The target was small ribosomal subunit protein uS9, from Bacteria.

Target sequence: MTKTGQNQDYTHAVGRRKTAVARVRIINDKSKGLNITVNGKDFKEYFPYFQWQETILAPLKVAGRENITISVRVAGGGQRGQADSVGHGISRALLKTDETLRPNLKKEKLLTRDSRKKERKKPGLKKARKAPQWSKR

Starting antibody Fv, with heavy chain (HC) and light chain (LC) each numbered sequentially: VH: QVQLVQSGAEVKKPGASVKVSCKAFGYTFTLYYIHWVRQAPGQGLEWVGWIYMAIAYTNYAQKFQGRVTMTRDTSISTAYMELSRLRSDDTAVYYCARSWNAETGLDIWGQGTMVTVSS VL: DIQMTQSPSSVSASVGDRVTIACRASESVENFLNWYQQRPGKAPQLLIYAASTLQSGVPSRFSGSGSGTDFTLTINSLQPEDFATYYCQQMYKPPATFGGGTKLEIK

A model of the two together, with the target as the first chain:
Amino acid sequence: MTKTGQNQDYTHAVGRRKTAVARVRIINDKSKGLNITVNGKDFKEYFPYFQWQETILAPLKVAGRENITISVRVAGGGQRGQADSVGHGISRALLKTDETLRPNLKKEKLLTRDSRKKERKKPGLKKARKAPQWSKR
Amino acid sequence: QVQLVQSGAEVKKPGASVKVSCKAFGYTFTLYYIHWVRQAPGQGLEWVGWIYMAIAYTNYAQKFQGRVTMTRDTSISTAYMELSRLRSDDTAVYYCARSWNAETGLDIWGQGTMVTVSS
Amino acid sequence: DIQMTQSPSSVSASVGDRVTIACRASESVENFLNWYQQRPGKAPQLLIYAASTLQSGVPSRFSGSGSGTDFTLTINSLQPEDFATYYCQQMYKPPATFGGGTKLEIK
Repeated sequence: MTKTGQNQDYTHAVGRRKTAVARVRIINDKSKGLNITVNGKDFKEYFPYFQWQETILAPLKVAGRENITISVRVAGGGQRGQADSVGHGISRALLKTDETLRPNLKKEKLLTRDSRKKERKKPGLKKARKAPQWSKR
Repeated sequence: QVQLVQSGAEVKKPGASVKVSCKAFGYTFTLYYIHWVRQAPGQGLEWVGWIYMAIAYTNYAQKFQGRVTMTRDTSISTAYMELSRLRSDDTAVYYCARSWNAETGLDIWGQGTMVTVSS
Repeated sequence: DIQMTQSPSSVSASVGDRVTIACRASESVENFLNWYQQRPGKAPQLLIYAASTLQSGVPSRFSGSGSGTDFTLTINSLQPEDFATYYCQQMYKPPATFGGGTKLEIK
């Protein structure tokens, strides 16, 4: 294998949310670390808000993937819709690489395009008020 | 009980590095973020950055970019923050704190680690 | 960076008083706004997240309101344990900046 060998191997999928469409490629290489680009930019530069970055990282959390290279072309919709479409596309691409991920991706609602059904694992979601306990010394 | 326990106080000379540890108890470590927040004596709180425990992905405040490294060891449920090329204005208490996501706050804090940088 | 400005920087009050603390963001942070209490020599403790949602175990005399750029923490009927410093923090856009703090002192 030459040092200039072609890396044409990738797994692709399409993610959608309303009018936003994300064309996702998981690059089949041996690179270390997490590398996600969106329209030629680092994904944190393209999506500068914490919530959008979390949406994109959520499928990787479910898959436990720390070393992965992903290239995304996204168009249409607004920023939120684009972030959702990217997360959806990454979920579908991961599933193509490893079908055993299906139950966990479904459980976290990462295979659906309907963003109103976002993840449900918030610990201690809004609770009724309780007796004071946090101020004890 | 859910808690974060940090390593002990450190005294360093300018130019040195410090590595603070933060051990988690009583919850599933990899489901949460760990943030690092510092507080200089008599001053307010300053966000240093976060690390996403499941995949070791980081986001640092720009003023620390290039000097801070956040890591973790999931086998012992421990997060680390290393700050290099220390200077006197890095003297502060350094806290670790966890969050579930961006919509929730920093709900559990470590006790803090005093780092003193002096000649 | 989103700047978070708290006012007042300090306030004196008596047990039983009602106190309000303001926090203003330099740009909209929607409802991604948290409030913390810090007693002297202690780590901060979360009071309120998402602008108005009370953290589990926090007494009902604490409440938060606001959205966008203007936020308020209200403490009804102050108790002795409420004399502390209070910080707001936005979690909308990195870095997750804090306000400068408001010190609540006993009159």

All structures and outcomes described here were predicted by computation, and none was measured experimentally.

## Round 1: LC position 94

The substitution LC P94->S was predicted to stabilize the complex. In CDR-L3, serine lay against target F50, as proline had. The pose shifted, however, and HC Y52 gained a hydrogen bond to target K61 while HC Y57 reached target L57. Removing the rigid proline ring may have let the antibody settle differently. This variant became the working design.

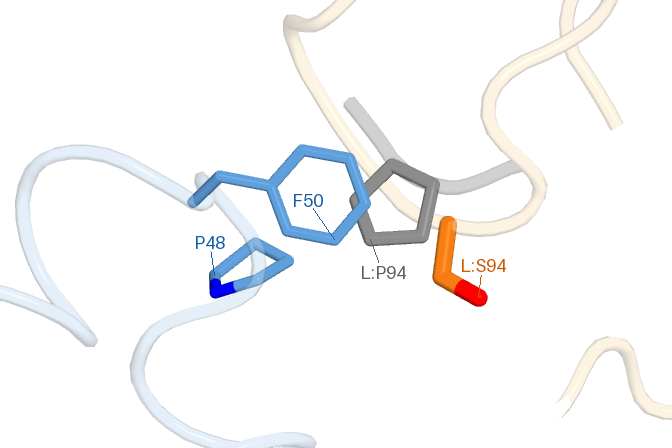
LC P94->S beside target P48 and F50, with the old side chain in gray, the new one in orange and target residues in blue. Throughout, dashed lines are the polar contacts of just the one model drawn; the text follows the consensus of the predictions, so the two can differ.

## Round 2: LC position 93

With LC K93->F, the antibody was predicted to bind far worse. The CDR-L3 lysine had rested against target Y49, a contact suited to its long, flexible hydrocarbon stem. The phenylalanine variant could not be placed reliably on the target, so there were no new contacts to explain the loss. Lysine was retained.

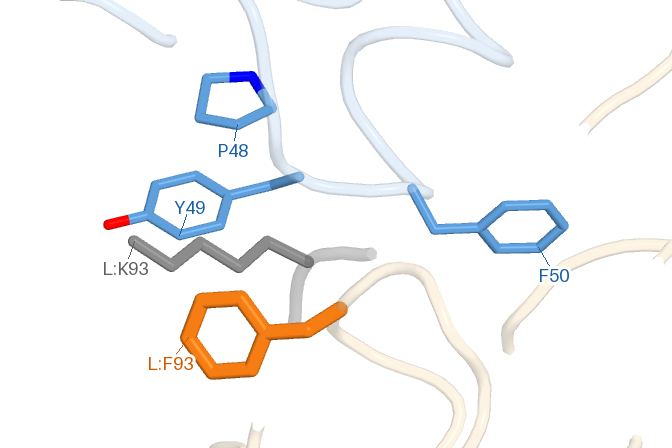
LC K93->F with target P48, Y49 and F50.

## Round 3: LC positions 49, 93 and 94

LC Y49->M + K93->F + S94->W was predicted to be severely damaging. In the working design, framework residue LC Y49 grazed target K122, while LC K93 and S94 met target Y49 and F50, respectively. Again, no dependable pose emerged. Because LC K93->F had caused a large loss alone, the other substitutions could not be judged. None was kept.

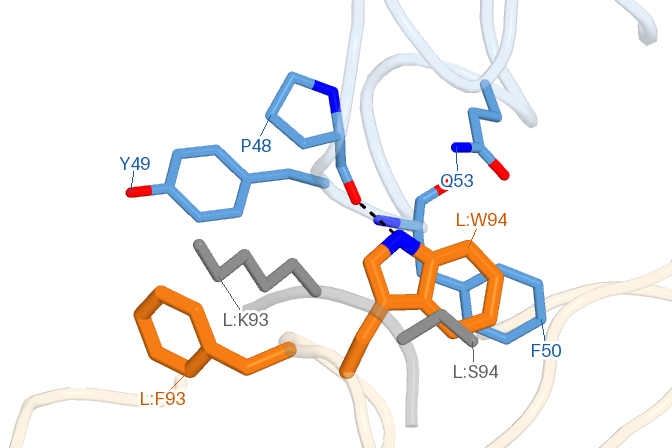
LC S94->W + K93->F with target P48, Y49, F50 and Q53.

## Round 4: HC positions 33, 101 and 103

HC Y33->K + N101->S + E103->S was predicted to be advantageous. In CDR-H1, tyrosine had only brushed target E54, whereas the positively charged lysine lay against this helical glutamate and formed a salt bridge. In CDR-H3, position 101 remained at the edge of target E54, and position 103 lost its marginal contact with target Q51.

As the pose shifted, HC A102 came against target F50 and HC Y52 lost its hydrogen bond to target K61. Adding positive charge and removing negative charge near a glutamate may have helped, but no single substitution could be credited. All three were carried forward.

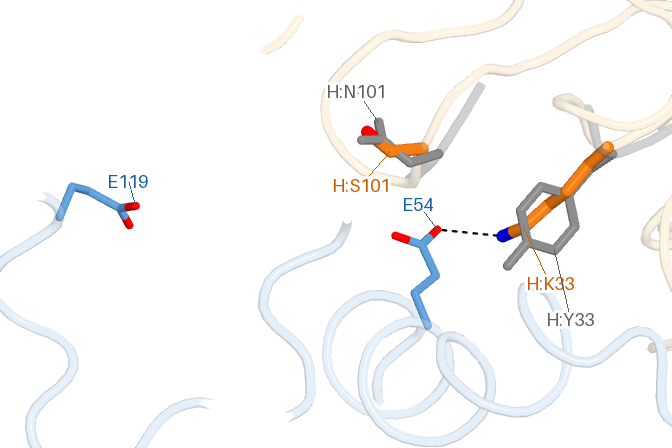
HC Y33->K + N101->S with target E54 and E119.

## Round 5: LC positions 32, 91 and 93

The combination LC F32->T + M91->Y + K93->W was predicted to destabilize the complex. In CDR-L1, the smaller threonine scarcely reached target Q51, against which phenylalanine had packed. LC Y91 kept the contact with target F50, and LC W93 covered target P48 as well as Y49.

CDR-H3 gained contacts with target Q51, R120 and K121, but HC W47 and LC A96 separated from target F50, and HC Y57 lost a hydrogen bond to target K44. A looser enclosure of F50 may have outweighed the gains. The working design was unchanged.

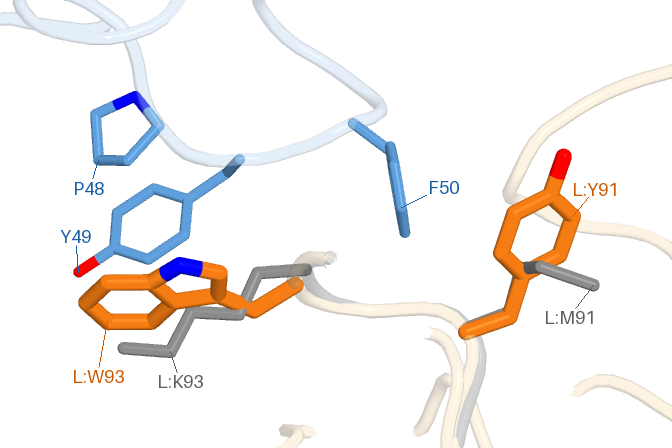
LC K93->W + M91->Y with target P48, Y49 and F50, the previous binder overlaid on the new pose.

## Round 6: HC positions 52 and 57, LC position 96

HC Y52->F + HC Y57->F + LC A96->I was predicted to be tolerated, with no clear change. Without their hydroxyls, both CDR-H2 rings still met target L57, and HC F57 also stayed against target L34, F43 and K44. Position 52 lost target K61, and position 57 lost its hydrogen bond to target K44, suggesting that the rings mattered more than their polar tips.

LC I96 contacted target F50 as alanine had, although HC W47 and LC M91 no longer did. HC W100 gained packing against target K121. The substitutions were not adopted.

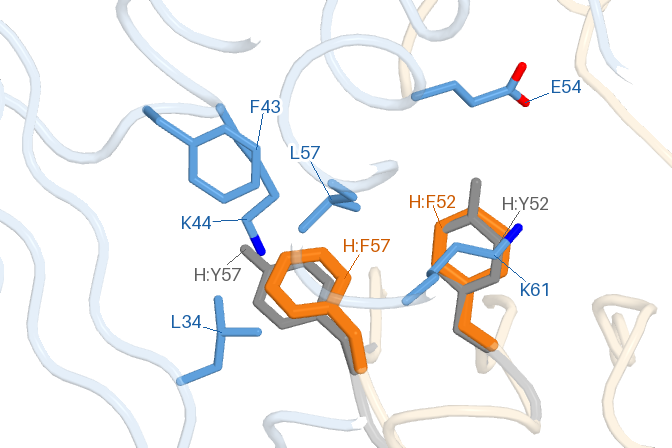
HC Y57->F + Y52->F with target L34, F43, K44, E54, L57 and K61, the previous binder overlaid on the new pose.

## Round 7: HC position 102

HC A102->N was predicted to destabilize the complex strongly. This CDR-H3 alanine had sat against target F50, with its backbone hydrogen-bonded to target E54. Asparagine preserved both interactions and added packing against target Q51 and E54, but the pose moved and HC W47 lost F50. The site probably had little room for a larger, polar side chain, despite the added contacts. Alanine stayed.

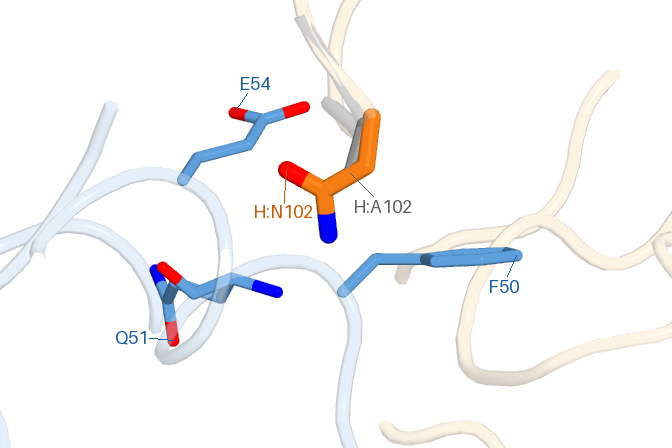
HC A102->N with target F50, Q51 and E54, the previous binder overlaid on the new pose.

## Round 8: HC positions 33, 58 and 101

The variant HC K33->S + T58->A + S101->N was predicted to bind about as well as the working design. Serine 33 gave up the salt bridge to target E54, position 58 lost its backbone hydrogen bond to target K44, and position 101 still only skimmed E54. LC M91 also left target F50.

In the shifted pose, HC Y52 met target E54, while HC I55 and the backbone of HC A56 engaged target E66. These gains may have offset the losses. The set was not carried forward.

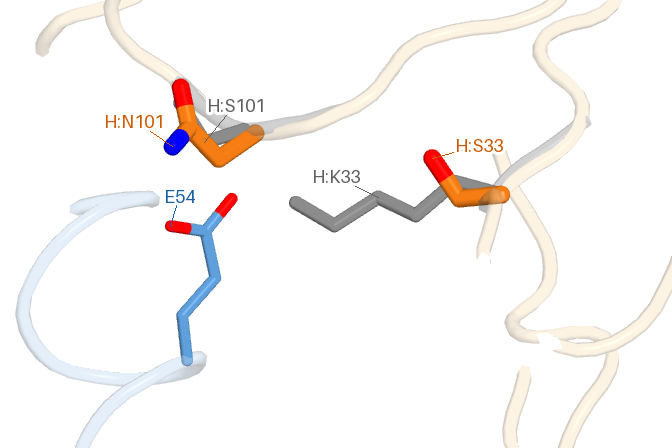
HC S101->N + K33->S with target E54, the previous binder overlaid on the new pose.

## Round 9: HC position 50

With HC W50->Y, the antibody was predicted to bind better. Both aromatic side chains at this CDR-H2 position lay against target F50, and no other contact changed, so the contacts did not explain the gain. The smaller ring may simply have fitted more comfortably. Tyrosine entered the working design.

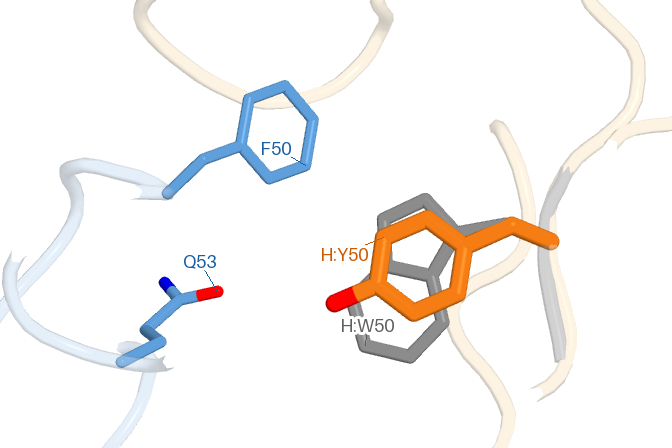
HC W50->Y with target F50 and Q53, the previous binder overlaid on the new pose.

## Round 10: HC position 33

The reversion HC K33->Y was predicted to be neutral. Tyrosine kept the packing against target E54 and replaced the salt bridge with a hydrogen bond. The pose shifted, adding backbone-mediated hydrogen bonds from HC L31 to target R120 and from HC W100 to target R120 and K121. A positive charge at position 33 therefore appeared dispensable, although lysine remained in the working design.

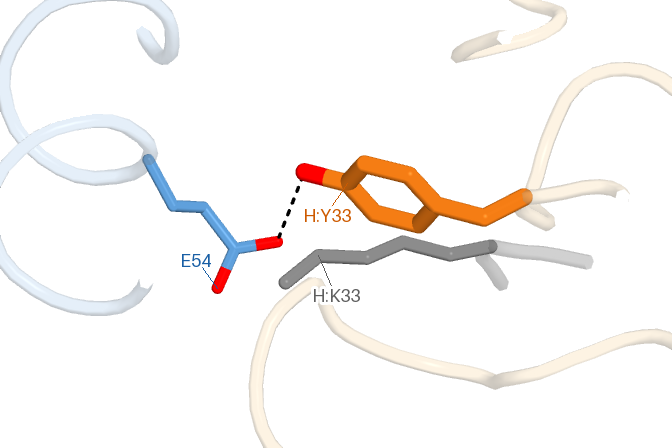
HC K33->Y with target E54.

## Round 11: HC position 54, LC positions 92 and 94

HC A54->D + LC Y92->L + LC S94->W was predicted to be highly damaging. The CDR-H2 aspartate added a salt bridge to the existing contact with target K61. LC L92 preserved the packing against target Y49 and the main-chain hydrogen bond with target F50. LC W94 stayed against F50 and added a main-chain hydrogen bond with target P48.

Elsewhere, HC K33 came close to the like-charged target K61, and HC I55 lost target L60 and G64. Repulsion, lost packing or the bulk of tryptophan could each have contributed. The combination was set aside.

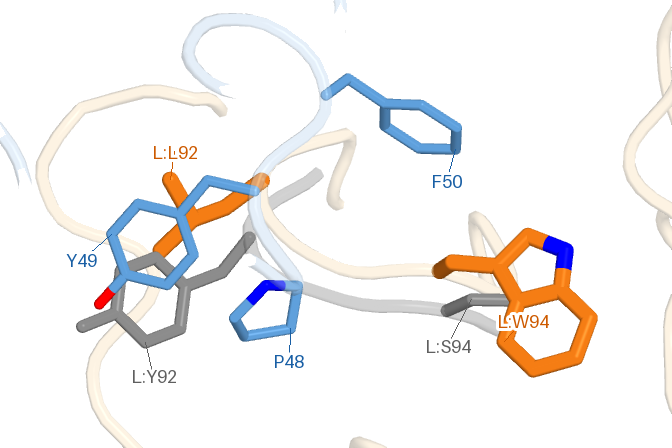
LC Y92->L + S94->W with target P48, Y49 and F50.

## Round 12: HC positions 30, 33 and 50

The variant HC T30->N + K33->Y + Y50->W was predicted to bind worse. Neither residue at CDR-H1 position 30 engaged the target consistently. Tyrosine 33 made only glancing contact with target E54 in place of the salt bridge, and tryptophan 50 still met target F50. The pose shifted, and HC I55 lost target G64. Rounds 9 and 10 pointed to the returning tryptophan as the likeliest cause, though it was not isolated here. The working design stood.

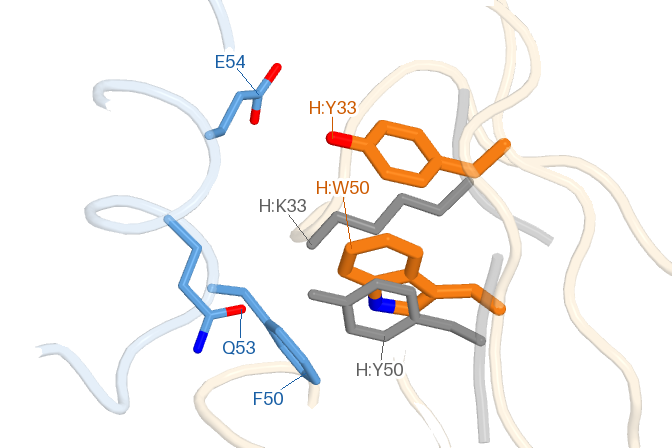
HC Y50->W + K33->Y with target F50, Q53 and E54.

## Round 13: HC position 100

HC W100->L was predicted to stabilize the complex. The CDR-H3 tryptophan had lain along target R120, K121, K122 and P123 and hydrogen-bonded to the R120 backbone. Leucine made no persistent target contact, and the pose shifted. Lost contacts did not account for an improvement, though holding this basic segment may have compromised the fit elsewhere. Leucine was carried forward.

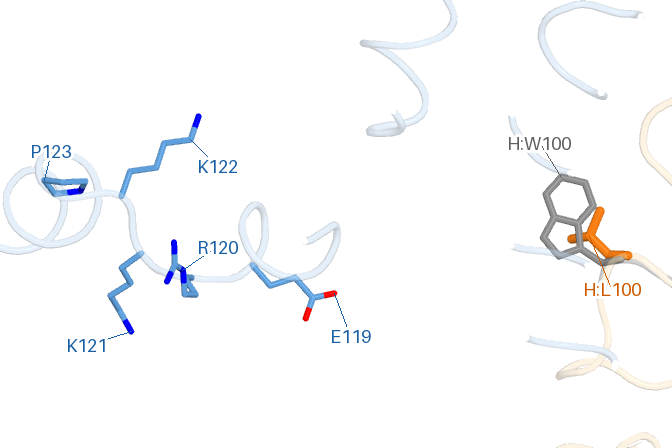
HC W100->L with target E119, R120, K121, K122 and P123.

## Round 14: HC position 102

With HC A102->R, the antibody was predicted to bind much worse. Arginine lost alanine's packing against target F50 and its backbone hydrogen bond to target E54, which it hardly reached despite their opposite charges. In the altered pose, HC Y52 gained a hydrogen bond to E54, while HC K33 no longer packed against it. As with asparagine, the side chain was probably too large or too polar for the site. Alanine was retained.

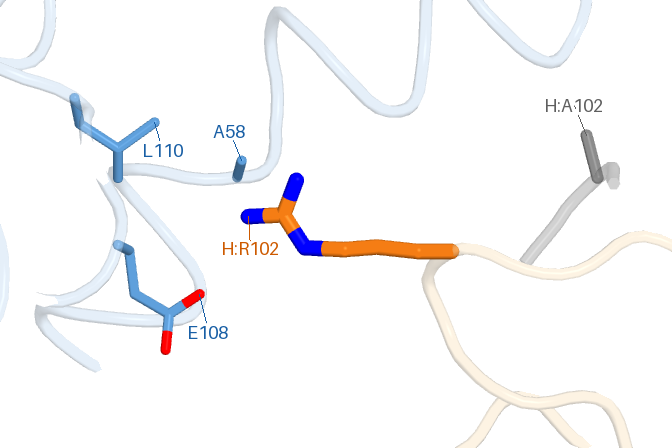
HC A102->R with target A58, E108 and L110, the previous binder overlaid on the new pose.

## Final design and target preferences

The best design overall came from round 13 and carried HC Y33->K + W50->Y + W100->L + N101->S + E103->S together with LC P94->S. It was predicted to bind far better than the starting antibody, and its interface was modelled with confidence.

Final sequence: VH: QVQLVQSGAEVKKPGASVKVSCKAFGYTFTLYKIHWVRQAPGQGLEWVGYIYMAIAYTNYAQKFQGRVTMTRDTSISTAYMELSRLRSDDTAVYYCARSLSASTGLDIWGQGTMVTVSS VL: DIQMTQSPSSVSASVGDRVTIACRASESVENFLNWYQQRPGKAPQLLIYAASTLQSGVPSRFSGSGSGTDFTLTINSLQPEDFATYYCQQMYKSPATFGGGTKLEIK

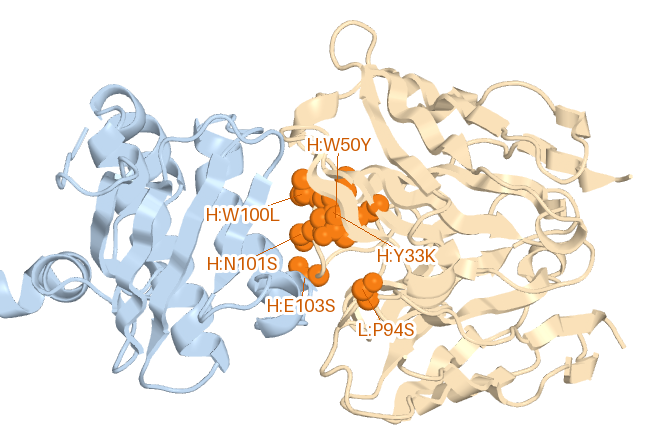
The whole final complex, with the target in pale blue, the binder in pale orange and side chains that differ from the start as orange spheres.

The predictions favored a close, largely nonpolar enclosure of target F50, formed by HC W47, Y50 and A102 and LC M91, S94 and A96. Tyrosine was preferred to tryptophan at HC 50, serine to proline at LC 94, and the small alanine to either replacement at HC 102. Alongside, LC Y92 and K93 lay against target Y49, the LC Y92 backbone bonded to that of target F50, and LC F32 covered target Q51.

A neighboring patch of target L34, F43, K44 and L57 suited the aromatic and aliphatic side chains of HC Y52, I55 and Y57, with the tyrosine hydroxyls apparently optional. Target K61 met HC A54 and the HC L31 backbone. Target E66 and E54 paired with HC R72 and K33, respectively, although tyrosine served about equally at position 33. At HC 100, leucine was favored over a tryptophan reaching target R120 to P123.

The predictions most clearly disfavored larger polar residues at HC 102 and phenylalanine at LC 93. Tryptophan at LC 93 or 94 appeared only in unfavorable combinations, making it a less certain liability. Overall, they favored preserving the fit around target F50 over simply adding contacts.